User: The target is the DinB-like domain-containing protein from Hymenobacter sp. DG25A.

Target sequence: MSYFVSVFLKDKEYQKEYFKKVIEKRLAAYQLLETVVNELQYSTANSADKRLYHVVFHTKEQYDVFHSLLFNAVKSNLWLSHNASSQLSTLNQQIYNATLTSDFSVADERHQAAKANFEIITKMRDRLRHLIRHDMYHMHDVERFFKNGN

Starting binder sequence: MSLKEKLTEKVISLFEMFGFGPDPESTKKAAEDFIDVILKNLYTKKFAEELIEVFDELADLFELAVKGNEEGEKLLKEMKKLLKKLKKEYKKSS

Backbone model:
């Protein structure tokens, strides 16, 4: 017999509290993910050439702030759907790999790595934006289901 | 098995029993992706300490879910014990 079913039938009050906390965690994780997506909205170029890079790579300080933001989102990925969690992990891996081959404390190296990754990071950002919208829509359906006892 | 692998197995077992995703398969895959991130990042002290805090929050949440289920309570107790050992390992490397 499933222990999950047994716990559900045994205590409606625990079930309500548990799912409220789960929904809160999931919403918080998507808010962090949305913030990551928004930080990748803006791009710039240096005077050396016109190739773009995302603004979060412009100064070392901006990158450090973005890295902390990305890590906060990644440590919350347990609350994301598989597709969103997988895409966030892929974005994180893409950026991590760039730091293995470039010294991000040196502006020119950081900017060249960011330019080299501009197109792929932009595509990952756009996919994450789509997944946030899709998952939030379906999360409302799941919340209604558990609130109504269906 | 290593301490990290034992902790991972307990966390996955708790997710399978008390999952909180849209379905059991999605919940398992999200947990697997999270564990993969942890394994890639626990080599740095900063990330290891912050990721261990996530396990503390997860343990608090599971405490609500396991009430009245002997098997779940045993798994959570074992998870907390392994987590305490892991914290000691990373604190000693300061």
């Amino acid at each position: 017999m499933s222990y999950f079913v047994s716990v559900f039938l045994k205590d409606k009050e625990y079930q309500k509290e548990y799912f409220k906390k789960v929904i809160e965690k999931r919403l918080a994780a998507y808010q962090l993910l949305e913030t990551v997506v928004n930080e990748l909205q803006y791009s710039t170029a240096n005077s050396a050439d016109k190739r773009l890079y995302h603004v979060v790579f412009h100064t070392k300080e901006q990158y450090d702030v973005f890295h902390s933001l990305l890590f906060n989102a990644v440590k919350s990925n347990l609350w994301l759907s598989h597709n969103a969690s997988s895409q966030l992990s892929t974005l994180n891996q893409q950026i991590y790999n760039a730091t293995l081959t470039s010294d991000f404390s040196v502006a020119d190296e950081r900017h060249q790595a960011a330019k080299a990754n501009f197109e792929i990071i932009t595509k990952m950002r756009d996919r994450l934006r789509h997944l946030i919208r899709h998952d939030m829509y379906h999360m409302h359906d799941v919340e209604r289901f558990f609130k109504n006892g269906n | 098995m290593s301490l990290k692998e034992k902790l991972t197995e307990k966390v996955i077992s708790l997710f399978e029993m008390f999952g909180f995703g849209p379905d059991p398969e999605s919940t398992k895959k999200a947990a697997e992706d999270f564990i993969d991130v942890i394994l890639k990042n626990l080599y740095t002290k900063k990330f290891a300490e912050e990721l261990i805090e996530v396990f503390d929050e997860l343990a608090d949440l599971f405490e609500l879910a396991v009430k009245g289920n002997e098997e779940g309570e045993k798994l959570l107790k074992e998870m907390k014990k392994l987590l305490k050992k892991l914290k000691k390992e990373y604190k000693k490397s300061s």

Model: All structures and binding outcomes here are computed, not measured.

User: With aspartate in place of the binder's Glu57, is the binder predicted to hold the target more firmly?

Model: No, less firmly. This mutation in helix 3 keeps the negative charge on a shorter side chain. Neither version has a reliable placement on the target, so contacts cannot explain the drop. The starting design remains the template.

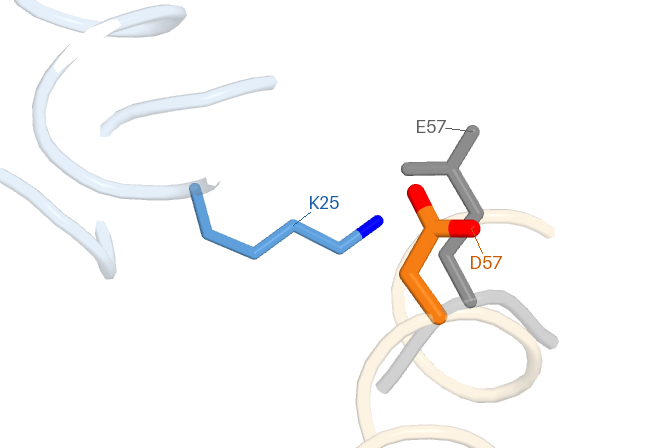
Aspartate in place of Glu57 near the target's Lys25, with the old side chain gray, the new one orange and target residues blue. These views use one predicted model apiece and draw its polar contacts as dashes; the text counts only contacts that most of the models share.

User: Summarise the predicted effect of lysine in place of the binder's Leu42 and isoleucine in place of Leu64.

Model: Greatly enhanced binding, and a well-defined pose appears. Lys42, in a loop, hydrogen-bonds to the target's Gln93 and lies against Tyr96, which suits a long chain with a polar tip. Ile64, in helix 3, rests on the target's Glu17 and Lys21, whose carbon stems can offer a nonpolar surface. Neither mutation can be credited alone, and both enter the template.

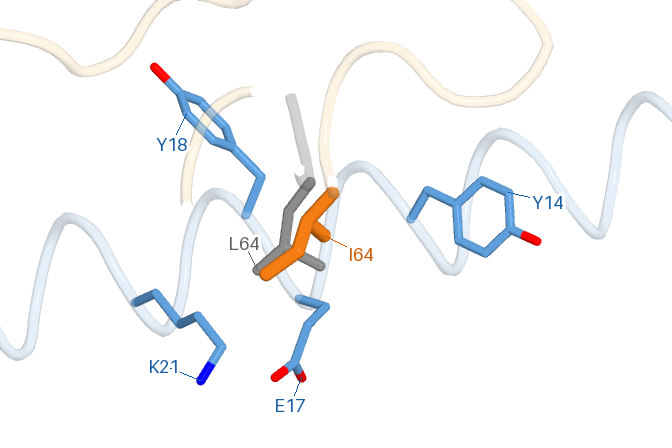
Isoleucine in place of Leu64, with the target's Tyr14, Glu17, Tyr18 and Lys21.

User: What is the computed verdict on valine in place of the binder's Phe34 and glutamate in place of Lys67?

Model: Unfavourable; predicted binding falls sharply and the pose becomes uncertain. In the template, Phe34 in helix 2 covers the target's Val74, Lys75 and Asn77, while the loop residue Lys67 leans on the target's Tyr14. Valine may be too short, or the charge reversal may be costly. Neither is kept.

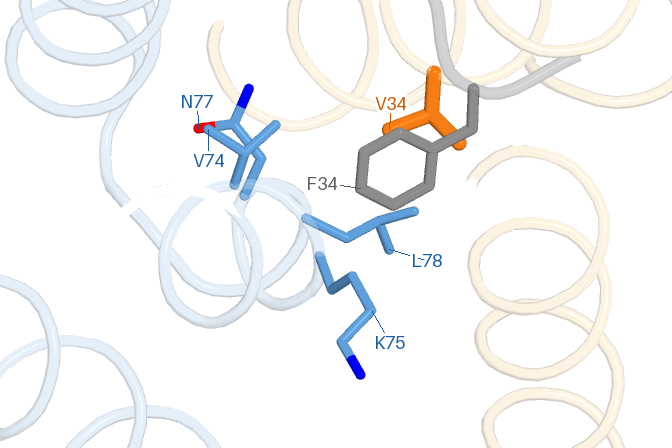
Valine in place of Phe34, with the target's Val74, Lys75, Asn77 and Leu78.

User: With lysine in place of the binder's Glu50 and phenylalanine in place of Leu51, is it expected to attach better?

Model: No, far less well. Both original helix 3 residues touch the target's Lys75, and Glu50 forms a salt bridge with it. Both replacements reach the target's Phe71, and Phe51 still meets Lys75, but the bridge is gone. The binder shifts, losing hydrogen bonds from its Ser26 to the target's Leu80 backbone and from its Lys42 to the target's Gln93. Charge repulsion or added bulk could be responsible. The template stands.

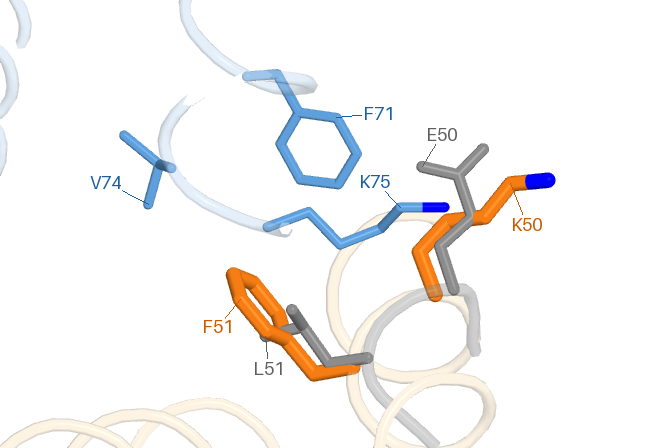
Lysine in place of Glu50 and phenylalanine in place of Leu51, with the target's Phe71, Val74 and Lys75.

User: Characterise the modelled outcome of valine in place of the binder's Phe62 and arginine in place of Lys67.

Model: Severely impaired binding, with no dependable pose. The template's Phe62, in helix 3, sits against the target's Tyr18, and Lys67 against its Tyr14. Arginine preserves the charge, so the smaller valine or arginine's broader tip may be the problem. Both are dropped.

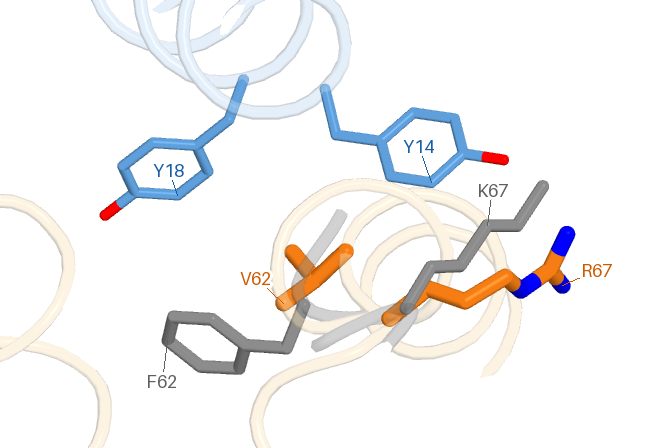
Valine in place of Phe62 and arginine in place of Lys67, laid onto the template's pose, with the target's Tyr14 and Tyr18.

User: Would leucine in place of the binder's Tyr43 give a firmer predicted hold?

Model: No, a much weaker one. This loop tyrosine touches the target's Phe71 and Tyr96 and hydrogen-bonds to Asn92. Leucine, lacking both ring and hydroxyl, keeps only Tyr96. The binder's Ser26 and Lys42 also lose their hydrogen bonds, suggesting that the tyrosine steadies the wider interface. Tyr43 stays.

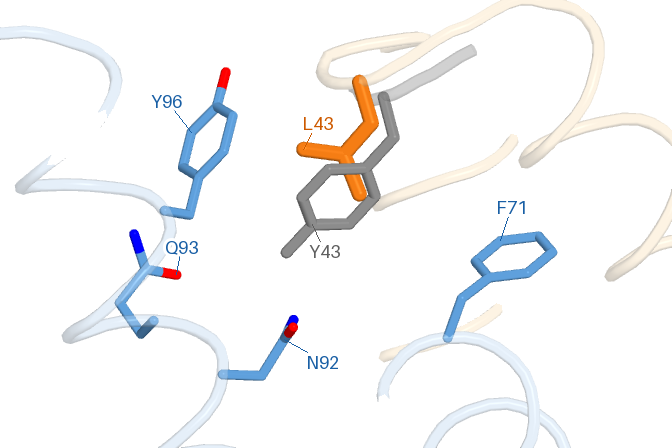
Leucine in place of Tyr43, with the target's Phe71, Asn92, Gln93 and Tyr96.

User: Sum up what valine in place of the binder's Phe18 does to predicted binding.

Model: It enhances it. Either side chain at this helix 1 position contacts the target's Tyr18. With valine, the backbone hydrogen bond to that tyrosine passes from the binder's Gly19 to its Phe20. The binder's Pro22 gains contact with the target's Leu78, while its Phe62 leaves Tyr18. The smaller residue may let the adjoining loop settle better. This mutant becomes the template.

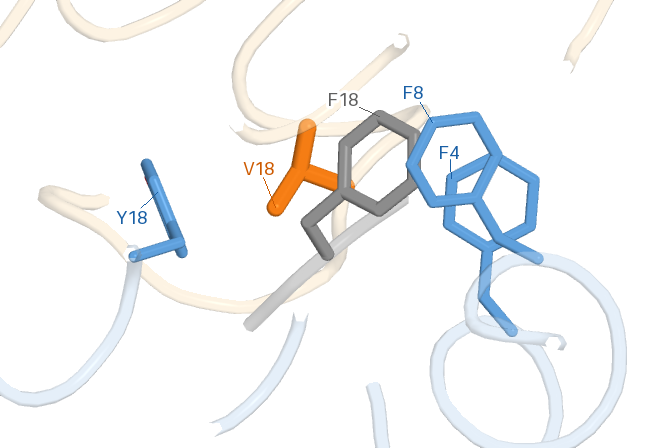
Valine in place of Phe18, with the target's Phe4, Phe8 and Tyr18.

User: What verdict do the predictions give tyrosine in place of the binder's Phe20?

Model: Neutral; binding is essentially flat. Both rings reach from the loop to the target's Tyr18, Phe19 and Val22, and the backbone bond to Tyr18 persists. The hydroxyl finds no partner. Elsewhere, the binder's Leu61 picks up the target's Lys25, while its Lys67 loses a hydrogen bond to the target's Tyr14. The template keeps Phe20.

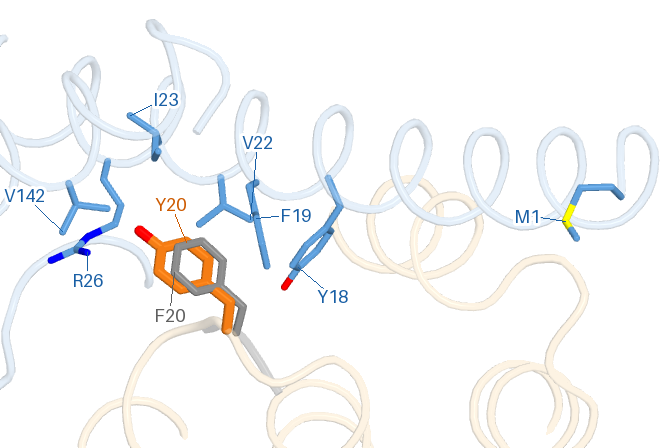
Tyrosine in place of Phe20, with target residues including Tyr18, Phe19 and Val22.

User: Is the binder expected to attach better with phenylalanine in place of its Val18, lysine in place of Glu57 and glutamate in place of Lys67?

Model: No, much less well, and its placement becomes unreliable. Phenylalanine undoes the previous gain. The template's Glu57 forms a salt bridge with the target's Lys25, and its Lys67 hydrogen-bonds to the target's Tyr14. Reversing those charges could disrupt both links, though the three effects cannot be separated. None carries forward.

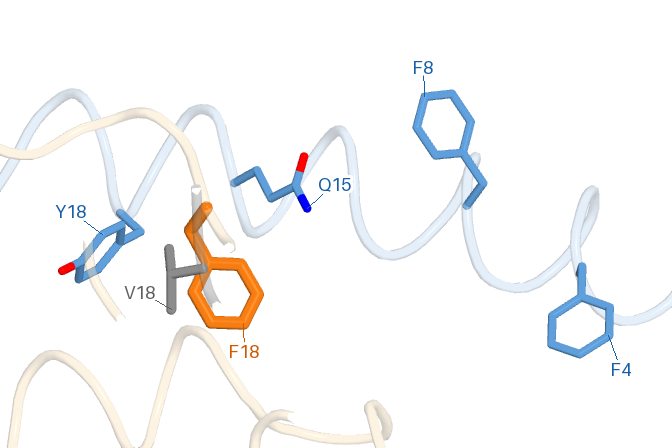
Phenylalanine in place of Val18, with the target's Phe4, Phe8, Gln15 and Tyr18.

User: Characterise the predicted outcome of histidine in place of the binder's Phe15 and phenylalanine in place of Lys42.

Model: Heavily impaired binding, without a settled pose. Phe15, in helix 1, meets the target's Leu78 and Trp79, a hydrophobic patch that may suit polar histidine poorly. Lys42 hydrogen-bonds to the target's Gln93 through its side chain, which phenylalanine cannot do, and to Tyr96 through its backbone. Either mutation could matter, and the template is unchanged.

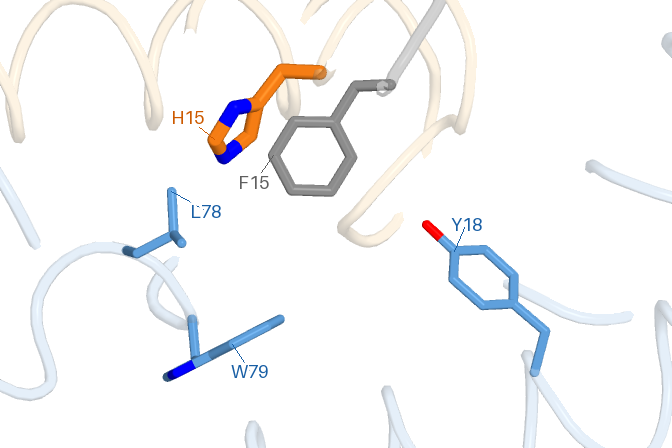
Histidine in place of Phe15, with the target's Tyr18, Leu78 and Trp79.

User: Would the modelled hold be firmer with proline in place of the binder's Val18, tyrosine in place of Phe20 and alanine in place of Phe47?

Model: No, far weaker, and no clear pose remains. Tyr20 alone is tolerated, which points toward the other mutations. Proline may distort helix 1 beside the target's Tyr18, and alanine removes a helix 3 ring that rests on the target's Phe71 and Lys75. All three are discarded.

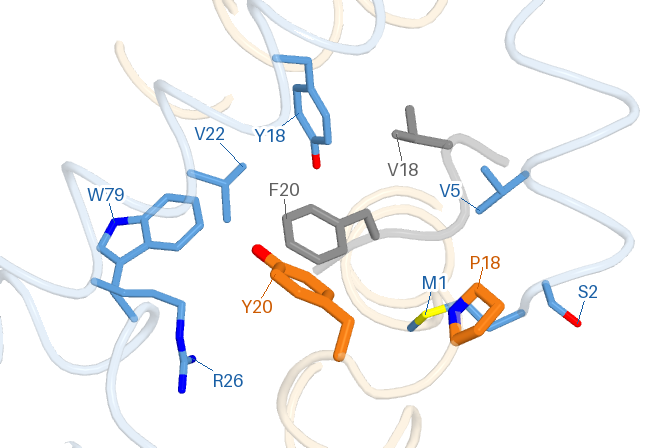
Proline in place of Val18 and tyrosine in place of Phe20, laid onto the template's pose, with target residues including Tyr18, Val22 and Trp79.

User: Summarise the computed consequence of valine in place of the binder's Gly21.

Model: Greatly reduced binding. This loop glycine makes no lasting target contact, and valine only grazes the target's Arg26. Yet the binder's Phe20 loses its backbone bond to the target's Tyr18 and its contact with Val22, and the binder's Phe15 leaves the target's Leu78. Glycine probably allows a backbone shape that valine resists. Gly21 stays.

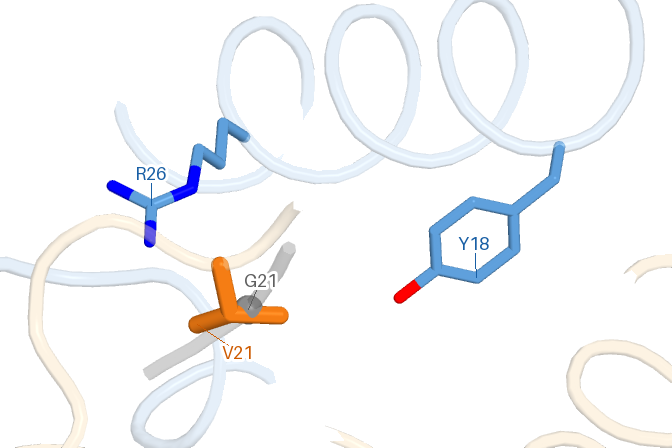
Valine in place of Gly21, with the target's Tyr18 and Arg26.

User: What is the predicted verdict on isoleucine in place of the binder's Ala30, tyrosine in place of Phe34 and glycine in place of Ala65?

Model: Favourable; binding goes up. In helix 2, the larger Ile30 keeps alanine's contact with the target's Leu78 and adds Asn77. Tyr34 still lies against the target's Lys75, and its hydroxyl can do what phenylalanine cannot: it hydrogen-bonds to the target's backbone at Val74, Lys75 and Asn77. Gly65, in helix 3, largely gives up alanine's contact with the target's Tyr18.

The pose shifts, costing the binder its Glu57 salt bridge and the contacts of its Phe15 and Leu58 with the target's Leu78. The new bonds may outweigh these losses, but no mutation is isolated. All three join the template.

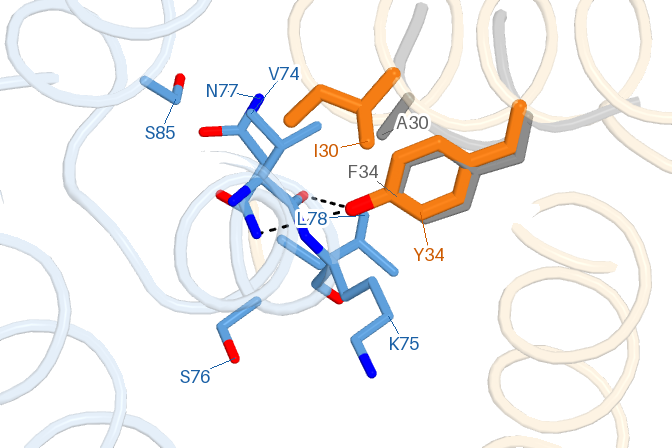
Isoleucine in place of Ala30 and tyrosine in place of Phe34, with target residues including Val74, Lys75, Asn77 and Leu78.

User: With isoleucine in place of the binder's Phe62, is attachment predicted to improve?

Model: No, it is about as before. In this template, either side chain only brushes the target's Tyr18, so there seems little to lose. The binder's Pro22 gains contact with the target's Trp79 without clear benefit. Phe62 remains.

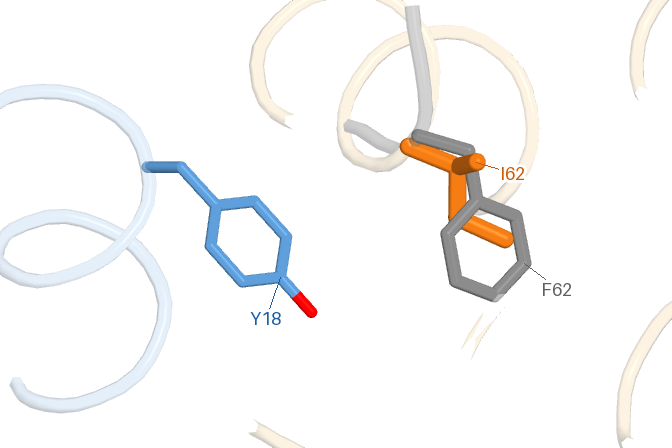
Isoleucine in place of Phe62, with the target's Tyr18.

User: Characterise the expected outcome of alanine in place of the binder's Phe20.

Model: Roughly unchanged binding. Alanine gives up the target's Val22, Ile23, Val142 and Phe146, but keeps Tyr18, Phe19 and the backbone bond to Tyr18. Since tyrosine is also neutral here, that bond may matter more than the ring. The template stays as it is.

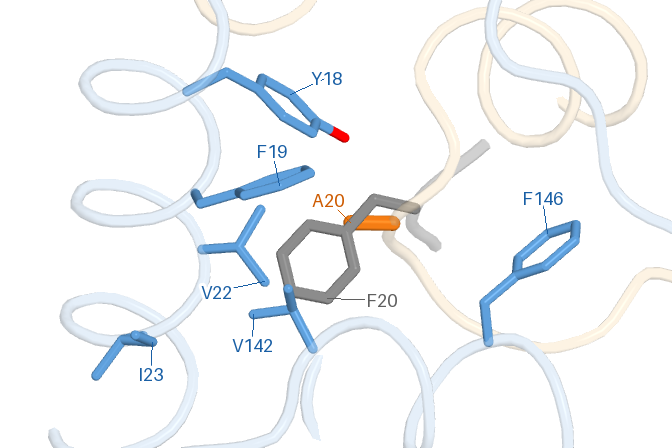
Alanine in place of Phe20, with the target's Tyr18, Phe19, Val22, Ile23, Val142 and Phe146.

User: Which design is best overall?

Model: The template carrying Val18, Ile30, Tyr34, Lys42, Ile64 and Gly65. It has a confidently modelled interface and is predicted to bind far better than the start.

Final sequence: MSLKEKLTEKVISLFEMVGFGPDPESTKKIAEDYIDVILKNKYTKKFAEELIEVFDELADLFEIGVKGNEEGEKLLKEMKKLLKKLKKEYKKSS

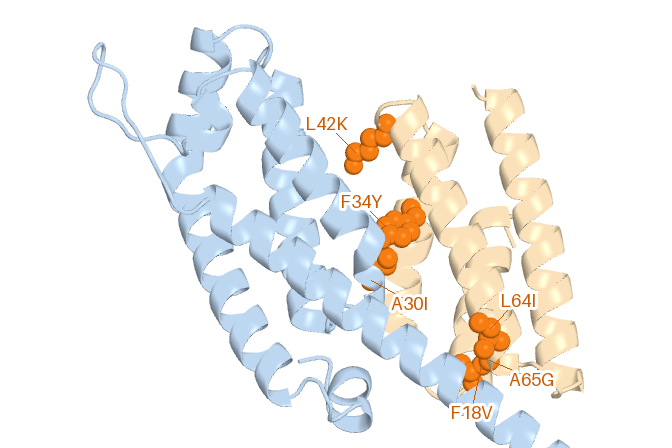
The final complex, with the target pale blue, the binder pale orange and side chains that differ from the start as orange spheres.

User: What does this target want from a binder?

Model: The predictions most clearly favour three binder residues: Tyr43, with its ring on the target's Tyr96 and hydroxyl toward Asn92; flexible Gly21; and valine rather than phenylalanine at 18, beside the target's Tyr18. Binder positions 20 and 62 tolerate the substitutions tried.

Combined mutations give less certain support to the rest. Around the target's Phe71 to Trp79, the predictions favour hydrophobic binder residues at 15, 30, 47 and 51, tyrosine at 34 to bond with the target's backbone, and glutamate at 50 facing its Lys75. At the edges, they favour the binder's Lys42 against the target's Tyr96, its Ile64 against the target's Glu17 and Lys21, and its Lys67 against the target's Tyr14.

On the binder, they argue against leucine at 43 and valine at 21 and, more tentatively, against proline at 18, small side chains at 34 and 47, and charge reversals at 50 and 67.